Interviewer: How does a nanobody grip helices whose surface mixes acidic and basic side chains with hydrophobic patches? That is the problem posed by prefoldin subunit 1 from Diptera.

The target sequence is: MAQMDMELKKAFTEMQINKLETTKKINMIDMKCDMVKTGKQKYTLTEKSTSNLTDDTRVYMSVGRMFLLTDLDNMRSELKSKQDKCDKAIELLEKKKEFLQKSLKDQEDGLRELVQQRKEADVPAK

The starting nanobody is: QVQLQESGGGLVQPGSSLRLSCAASGFVFSVLYMAWVRQAPGKGPEWVSSINGNGKETWYATSVKGRFSISRDNPSKTLYLQMNSLRPEDSAVYYCARVMTPPYDDGISYRGQGTQVTVSS

In silico complex, binder last:
Amino acid sequence: MAQMDMELKKAFTEMQINKLETTKKINMIDMKCDMVKTGKQKYTLTEKSTSNLTDDTRVYMSVGRMFLLTDLDNMRSELKSKQDKCDKAIELLEKKKEFLQKSLKDQEDGLRELVQQRKEADVPAK
Amino acid sequence: QVQLQESGGGLVQPGSSLRLSCAASGFVFSVLYMAWVRQAPGKGPEWVSSINGNGKETWYATSVKGRFSISRDNPSKTLYLQMNSLRPEDSAVYYCARVMTPPYDDGISYRGQGTQVTVSS
Repeated sequence: MAQMDMELKKAFTEMQINKLETTKKINMIDMKCDMVKTGKQKYTLTEKSTSNLTDDTRVYMSVGRMFLLTDLDNMRSELKSKQDKCDKAIELLEKKKEFLQKSLKDQEDGLRELVQQRKEADVPAK
Repeated sequence: QVQLQESGGGLVQPGSSLRLSCAASGFVFSVLYMAWVRQAPGKGPEWVSSINGNGKETWYATSVKGRFSISRDNPSKTLYLQMNSLRPEDSAVYYCARVMTPPYDDGISYRGQGTQVTVSS
């Protein structure tokens, strides 16, 4: 009786801590997702900006701390690859967020069910 | 006080099966997600599998999907990992873990001391 009450109190406390930590992780995921979306927009706009340039246009691409001369086809291919990587990163982030939200709900439902079972055990049956 | 005790490891040949067990105490077992994590020598920890509180939902790393099966028995506070078709690359120390947040990233709040699994000819 006293042992079960202590375990239940500990479970409630751990659930509150878990909810706070999980909410912080969800907020960080939302921030990271926004950053990736903004970066993707920059790549998309840069790609559109090259639409009326000729094949002999001098183009420099950032490679680490350097800028290298390249052609437009290589630049467009690289921009498309970066956009695809952004899309994959966004997809993974959204799946992780959904999982975090679901796991919180599952754990809260499990604890609520345990409390309800306790209340039913205390009520005399007809 | 949280305690997790893994058992069931050993030395086996490729293609063999093993069943790992984890005895849990000191917390409300039936509410929390549980996981198996493994660590091979010289490598970082690798998530293997997770299971939700009621045992109805399970997740597996790509490297073990179809070969490993996670389960739990909430009345006995025991977590299991059935490992079939074992390969040499499965050799590692296997840890039972209590998870407060989803196991796809490092949400592990406590783990046991582990049980060694060695797969070699």

Designer: It has to cover those patches while accommodating the charges beside them. All structures and changes in binding here are computed, not measured. Numbering runs sequentially along each chain, not by an antibody scheme.

Interviewer: The first design pairs Gly26Lys in CDR1 with Arg98Tyr in CDR3. What happens?

Designer: The Gly26 backbone hydrogen-bonds to target Lys10, and Arg98 forms a salt bridge with target Glu14. The pair is predicted to be neutral, so the start remains the current lead. The binder shifts, Tyr98 finds no stable partner, and Lys26 takes over the bridge, which may offset the loss.

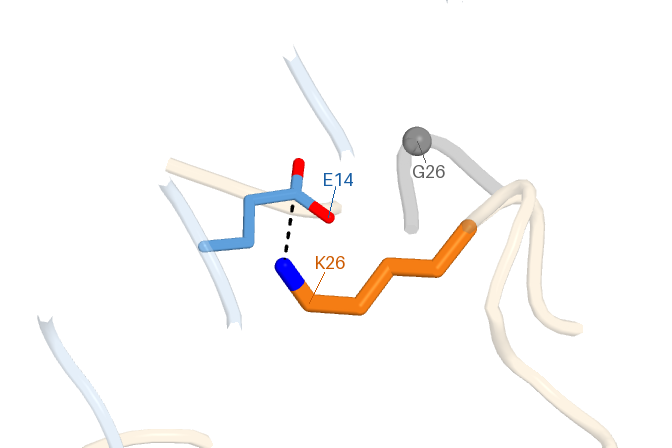
Gly26Lys near target Glu14, with the old binder laid onto the new pose, the old residue gray, the new orange and the target blue. Only one of the repeated predictions is pictured each time, with dashes for its possible hydrogen bonds; some don't hold up in repeat predictions, and the text doesn't count them.

Interviewer: What about Val31Glu in CDR1?

Designer: Val31 rests against target Gln107 and Leu111. This edit is predicted to weaken binding greatly. No reliable pose emerges, probably because a carboxylate is costly to bury against a largely hydrophobic patch.

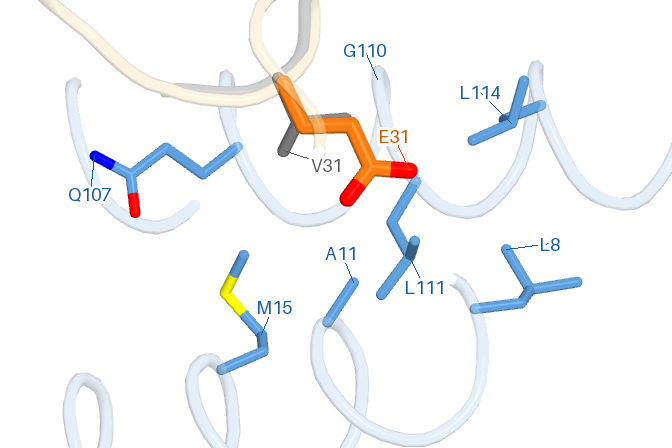
Val31Glu laid onto the earlier pose, with target residues including Gln107, Gly110 and Leu111.

Interviewer: And Met100Phe with Pro102Met, both in CDR3?

Designer: Met100 touches target Glu14 and Asn18, and Pro102 touches target Phe99, Leu100 and Ser103. The design comes out ahead in the prediction and becomes the current lead. Phe100 lies against target Met15 and Asn18, Met102 has no settled contact, and binder Val31 and Tyr33 gain contacts with target Gly110 and Gln107, respectively. The loops may sit better, but neither edit can be credited alone.

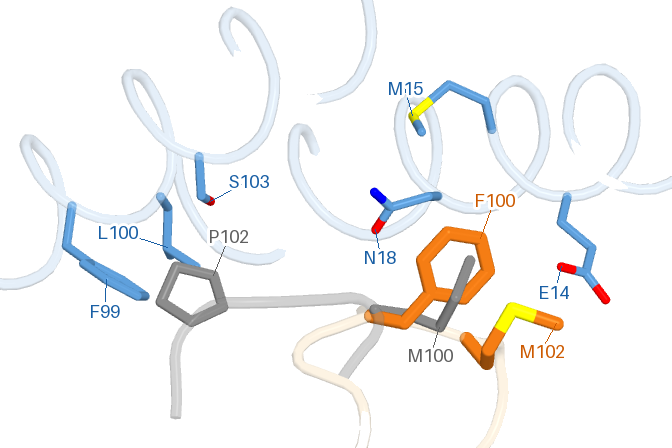
Met100Phe and Pro102Met, with target Glu14, Met15, Asn18, Phe99, Leu100 and Ser103.

Interviewer: How does Glu57Asp in CDR2 fare?

Designer: Glu57 makes a salt bridge to target Lys102, close to the like charge of target Asp106. The variant is predicted to bind far more weakly. Its placement is uncertain, but aspartate keeps the charge while losing a methylene, so reach probably matters.

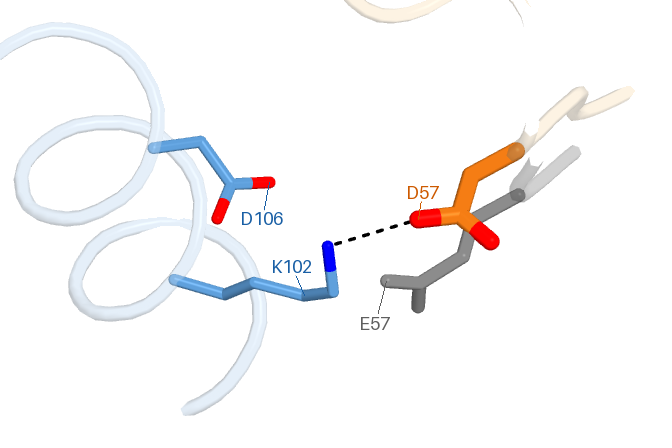
Glu57Asp, with target Lys102 and Asp106.

Interviewer: What does Gly53Asn do in the same loop?

Designer: Gly53 has no lasting contact with the target. The edit is predicted to strengthen binding and is carried forward. Asn53 only grazes target Asp106, but binder Tyr33 trades its contacts with target Gln107 for a hydrogen bond to Lys102, and binder Glu57 no longer sits close to that aspartate. The benefit may therefore be indirect.

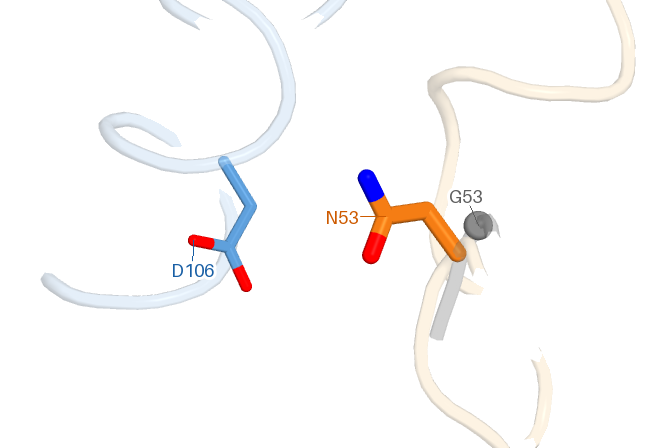
Gly53Asn, with target Asp106.

Interviewer: What about Tyr33Arg in CDR1?

Designer: Tyr33 lies against target Phe99, Ser103 and Asp106, and hydrogen-bonds to Lys102 and Asp106. Replacing it this way is predicted to be strongly deleterious. There is no dependable pose to inspect, but arginine gives up the aromatic ring and may be repelled by that lysine.

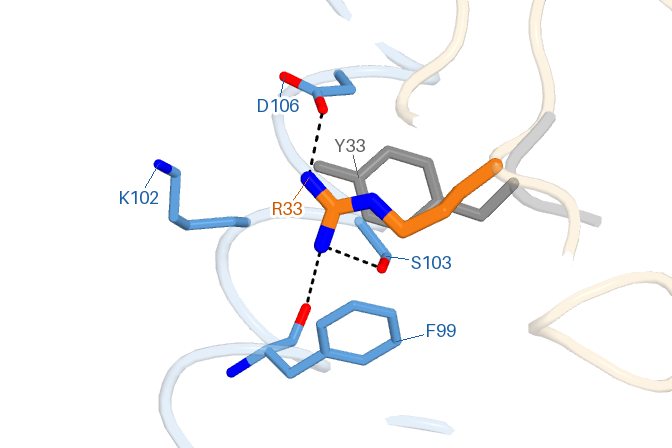
Tyr33Arg, with target Phe99, Lys102, Ser103 and Asp106.

Interviewer: And Val31Ile?

Designer: Val31 now touches target Gln107, Gly110 and Leu111. Predicted binding is about the same, so valine stays. Isoleucine keeps those contacts and reaches target Leu114, while binder Glu57 again approaches target Asp106. The patch seems to tolerate a slightly larger aliphatic group without rewarding it.

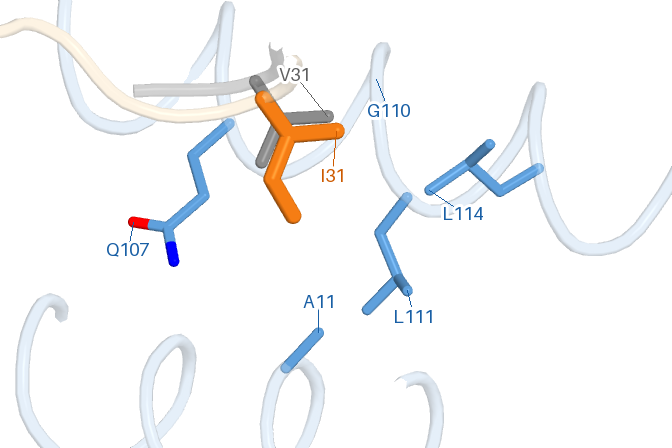
Val31Ile, with target Ala11, Gln107, Gly110, Leu111 and Leu114.

Interviewer: How about Asn52Asp in CDR2 together with Phe100Tyr?

Designer: Asn52 just brushes target Lys102, and Phe100 now rests on target Glu14 and Asn18. The combination is predicted to be neutral and is not kept. Asp52 has no steady partner, while Tyr100 hydrogen-bonds to Glu14 and stays against Asn18. Binder Tyr104 loses contact with target Lys25, so gains and losses may cancel.

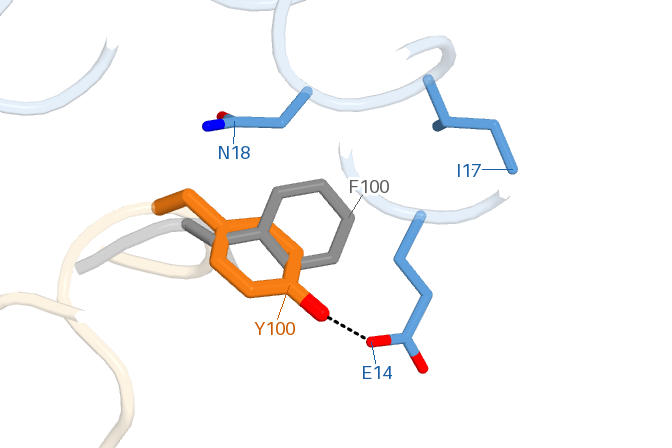
Phe100Tyr, with target Glu14, Ile17 and Asn18.

Interviewer: What follows from Leu32Tyr in CDR1?

Designer: Leu32 sits against target Gln107. This design comes out behind in the prediction. Tyr32 hydrogen-bonds to target Glu14 and touches Met15, but the binder shifts and loses hydrogen bonds to target Lys102 and Lys25. Accommodating the ring apparently costs more than its contacts return.

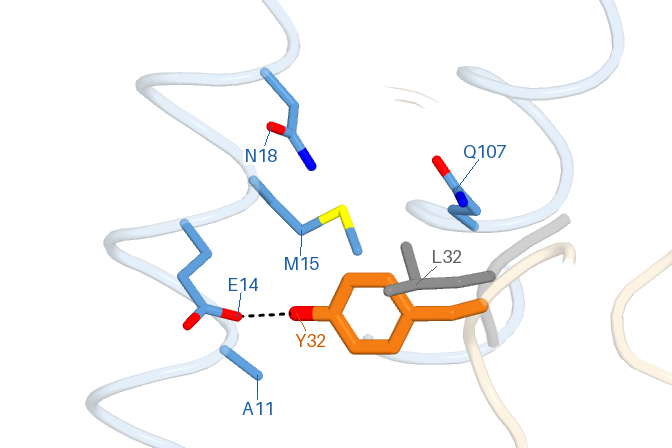
Leu32Tyr, with target residues including Glu14, Met15 and Gln107.

Interviewer: And Phe100Asp?

Designer: The phenylalanine leans on target Glu14 and Asn18. With aspartate, the design is predicted to bind more tightly, and it becomes the current lead. Asp100 keeps the Asn18 contact and adds a backbone hydrogen bond with target Lys25. A small polar residue may suit these polar surroundings, and the lysine may favor its charge, although no salt bridge appears.

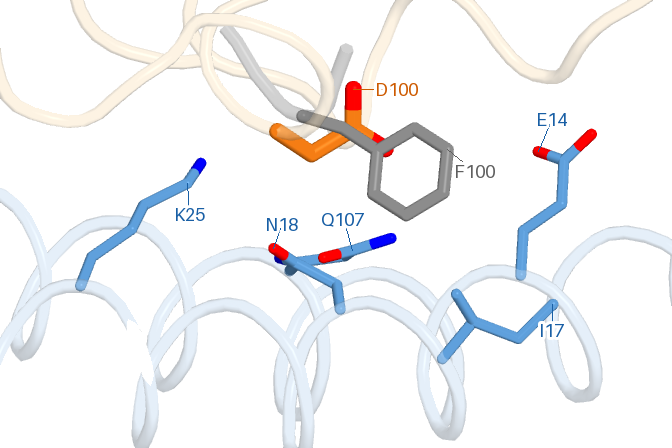
Phe100Asp, with target residues including Glu14, Asn18 and Lys25.

Interviewer: What does Val31Trp do?

Designer: Val31 still nestles against target Gln107, Gly110 and Leu111. Tryptophan is predicted to weaken binding sharply. It lies on target Glu14 instead, in a shifted pose where binder Tyr33 loses its hydrogen bond to target Lys102. The indole is probably too large for a spot that accepts valine or isoleucine.

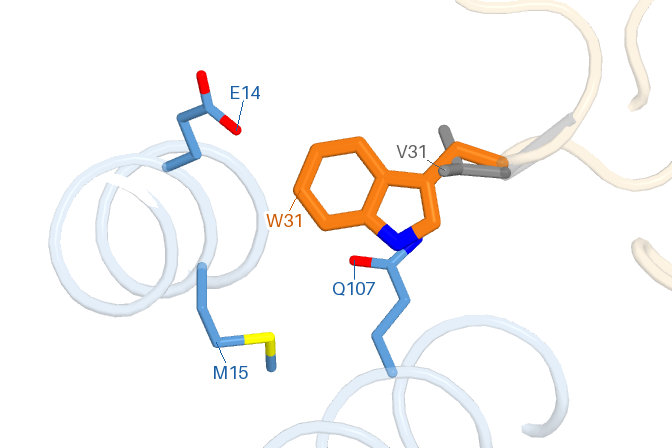
Val31Trp, with the old binder laid onto the new pose and target Glu14, Met15 and Gln107.

Interviewer: How do Val99Glu and Asp100Leu fare together in CDR3?

Designer: Val99 touches target Phe99, while Asp100 engages target Asn18 and Lys25. The pair is predicted to be deleterious. Glu99 still meets Phe99 and Leu100 still meets Asn18, but the backbone hydrogen bonds to Lys25 disappear. Charge beside an aromatic ring, loss of the aspartate, or both could be responsible.

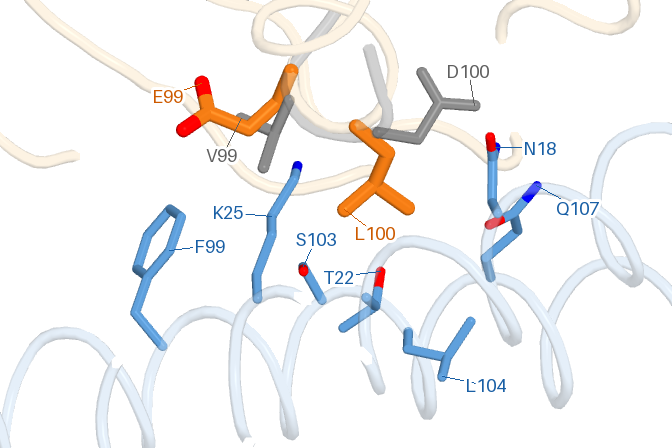
Val99Glu and Asp100Leu, with target residues including Asn18, Lys25 and Phe99.

Interviewer: What about Met102Asp?

Designer: In the current lead, the Met102 backbone hydrogen-bonds to target Lys25. The variant is predicted to bind more weakly. Asp102 only skims target Lys25 and Lys96, and binder Tyr104 loses its packing against target Lys25, Met28 and Ile29. Nearby opposite charges seem unable to make up for a disturbed loop.

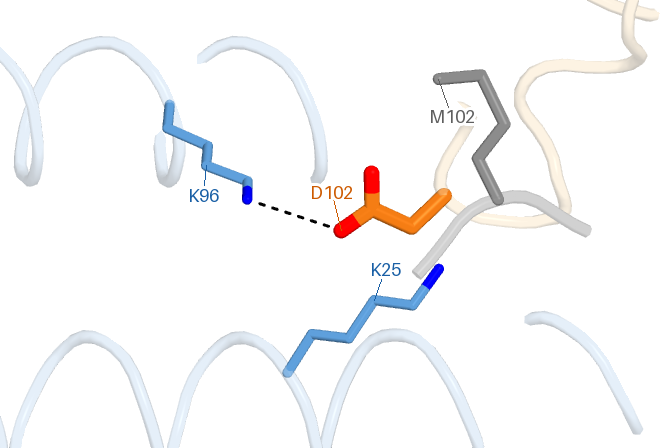
Met102Asp, with target Lys25 and Lys96.

Interviewer: And Tyr33Leu combined with Tyr104Ile in CDR3?

Designer: Tyr33 contacts target Phe99 and Ser103 and hydrogen-bonds to Lys102 and Asp106. Tyr104 covers target Lys25, Met28 and Ile29, with a backbone hydrogen bond to Lys96. In the prediction, this design comes out far behind. Ile104 preserves its predecessor's contacts, whereas Leu33 loses Phe99 and the hydrogen bonds. That suggests position 33 is the cause, though the edits are not separated.

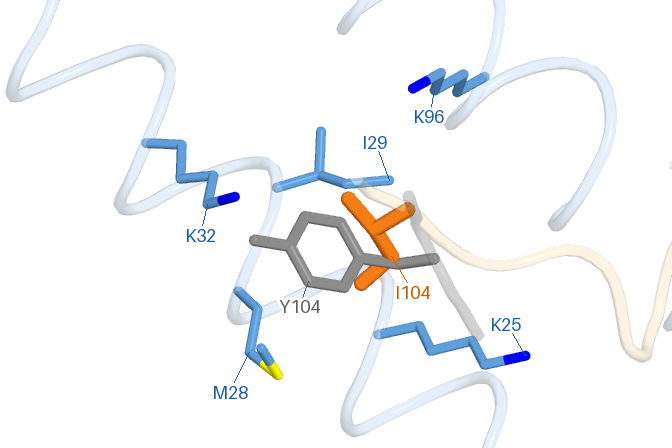
Tyr104Ile, with target Lys25, Met28, Ile29, Lys32 and Lys96.

Interviewer: What happens with Asn52Ser?

Designer: Asn52 makes only glancing contact with target Lys102. Predicted binding is essentially unchanged, and asparagine stays. Ser52 has no persistent target contact, which, as with aspartate earlier, suggests a peripheral position.

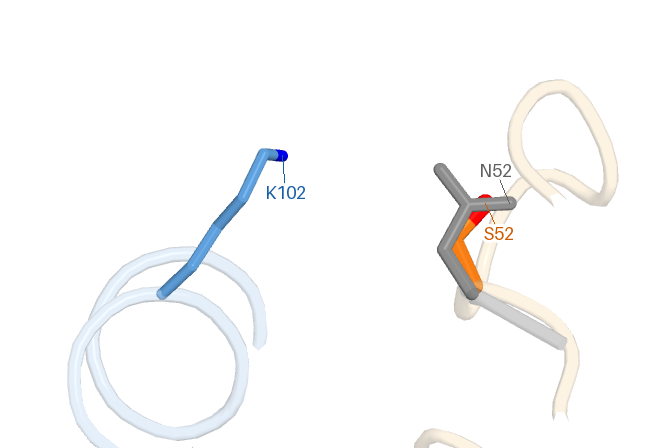
Asn52Ser, with target Lys102.

Interviewer: Which design ranks best overall?

Designer: The one carrying Gly53Asn, Met100Asp and Pro102Met, which is predicted to bind far more tightly than the start and has a confidently modelled interface.

Its sequence is: QVQLQESGGGLVQPGSSLRLSCAASGFVFSVLYMAWVRQAPGKGPEWVSSINNNGKETWYATSVKGRFSISRDNPSKTLYLQMNSLRPEDSAVYYCARVDTMPYDDGISYRGQGTQVTVSS

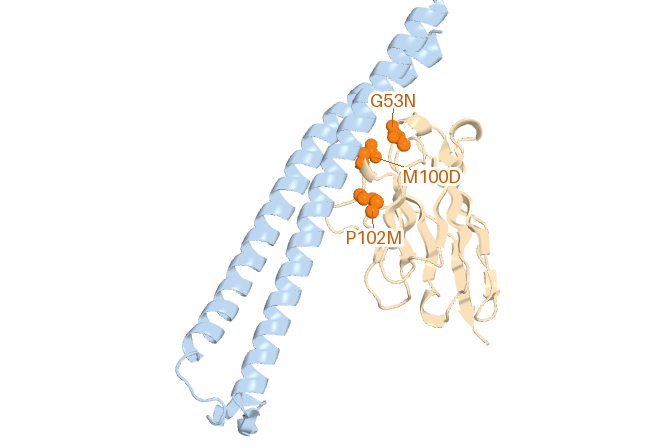
The final complex, with the target pale blue, the binder pale orange and the side chains that differ from the start as orange spheres.

Interviewer: So what does this target want from a binder?

Designer: In CDR1, the predictions favor a compact aliphatic residue at 31, valine or isoleucine, against target Gly110 and Leu111. They favor tyrosine at 33, whose ring and hydroxyl allow both packing against target Phe99 and hydrogen bonding to Lys102 and Asp106. Binder Ser50, Trp59 and Val99 also surround that phenylalanine.

In CDR2, they prefer asparagine to glycine at 53, and glutamate at 57 to reach target Lys102, while 52 appears tolerant. In CDR3, they favor aspartate at 100 and a loop whose backbone hydrogen-bonds to target Lys25, with Tyr104 lying across target Met28 and Ile29. Met102 belongs to that loop, though its own advantage over proline is not isolated. The model also has salt bridges from binder Arg98 to target Glu14 and from binder Asp106 to target Lys96.

The predictions argue against an acid or a bulky ring at binder position 31, tyrosine at 32, arginine at 33, and aspartate at 57 or 102. At this site, they favor fitting each side chain's length and shape to its surroundings over simply placing a charge near its opposite.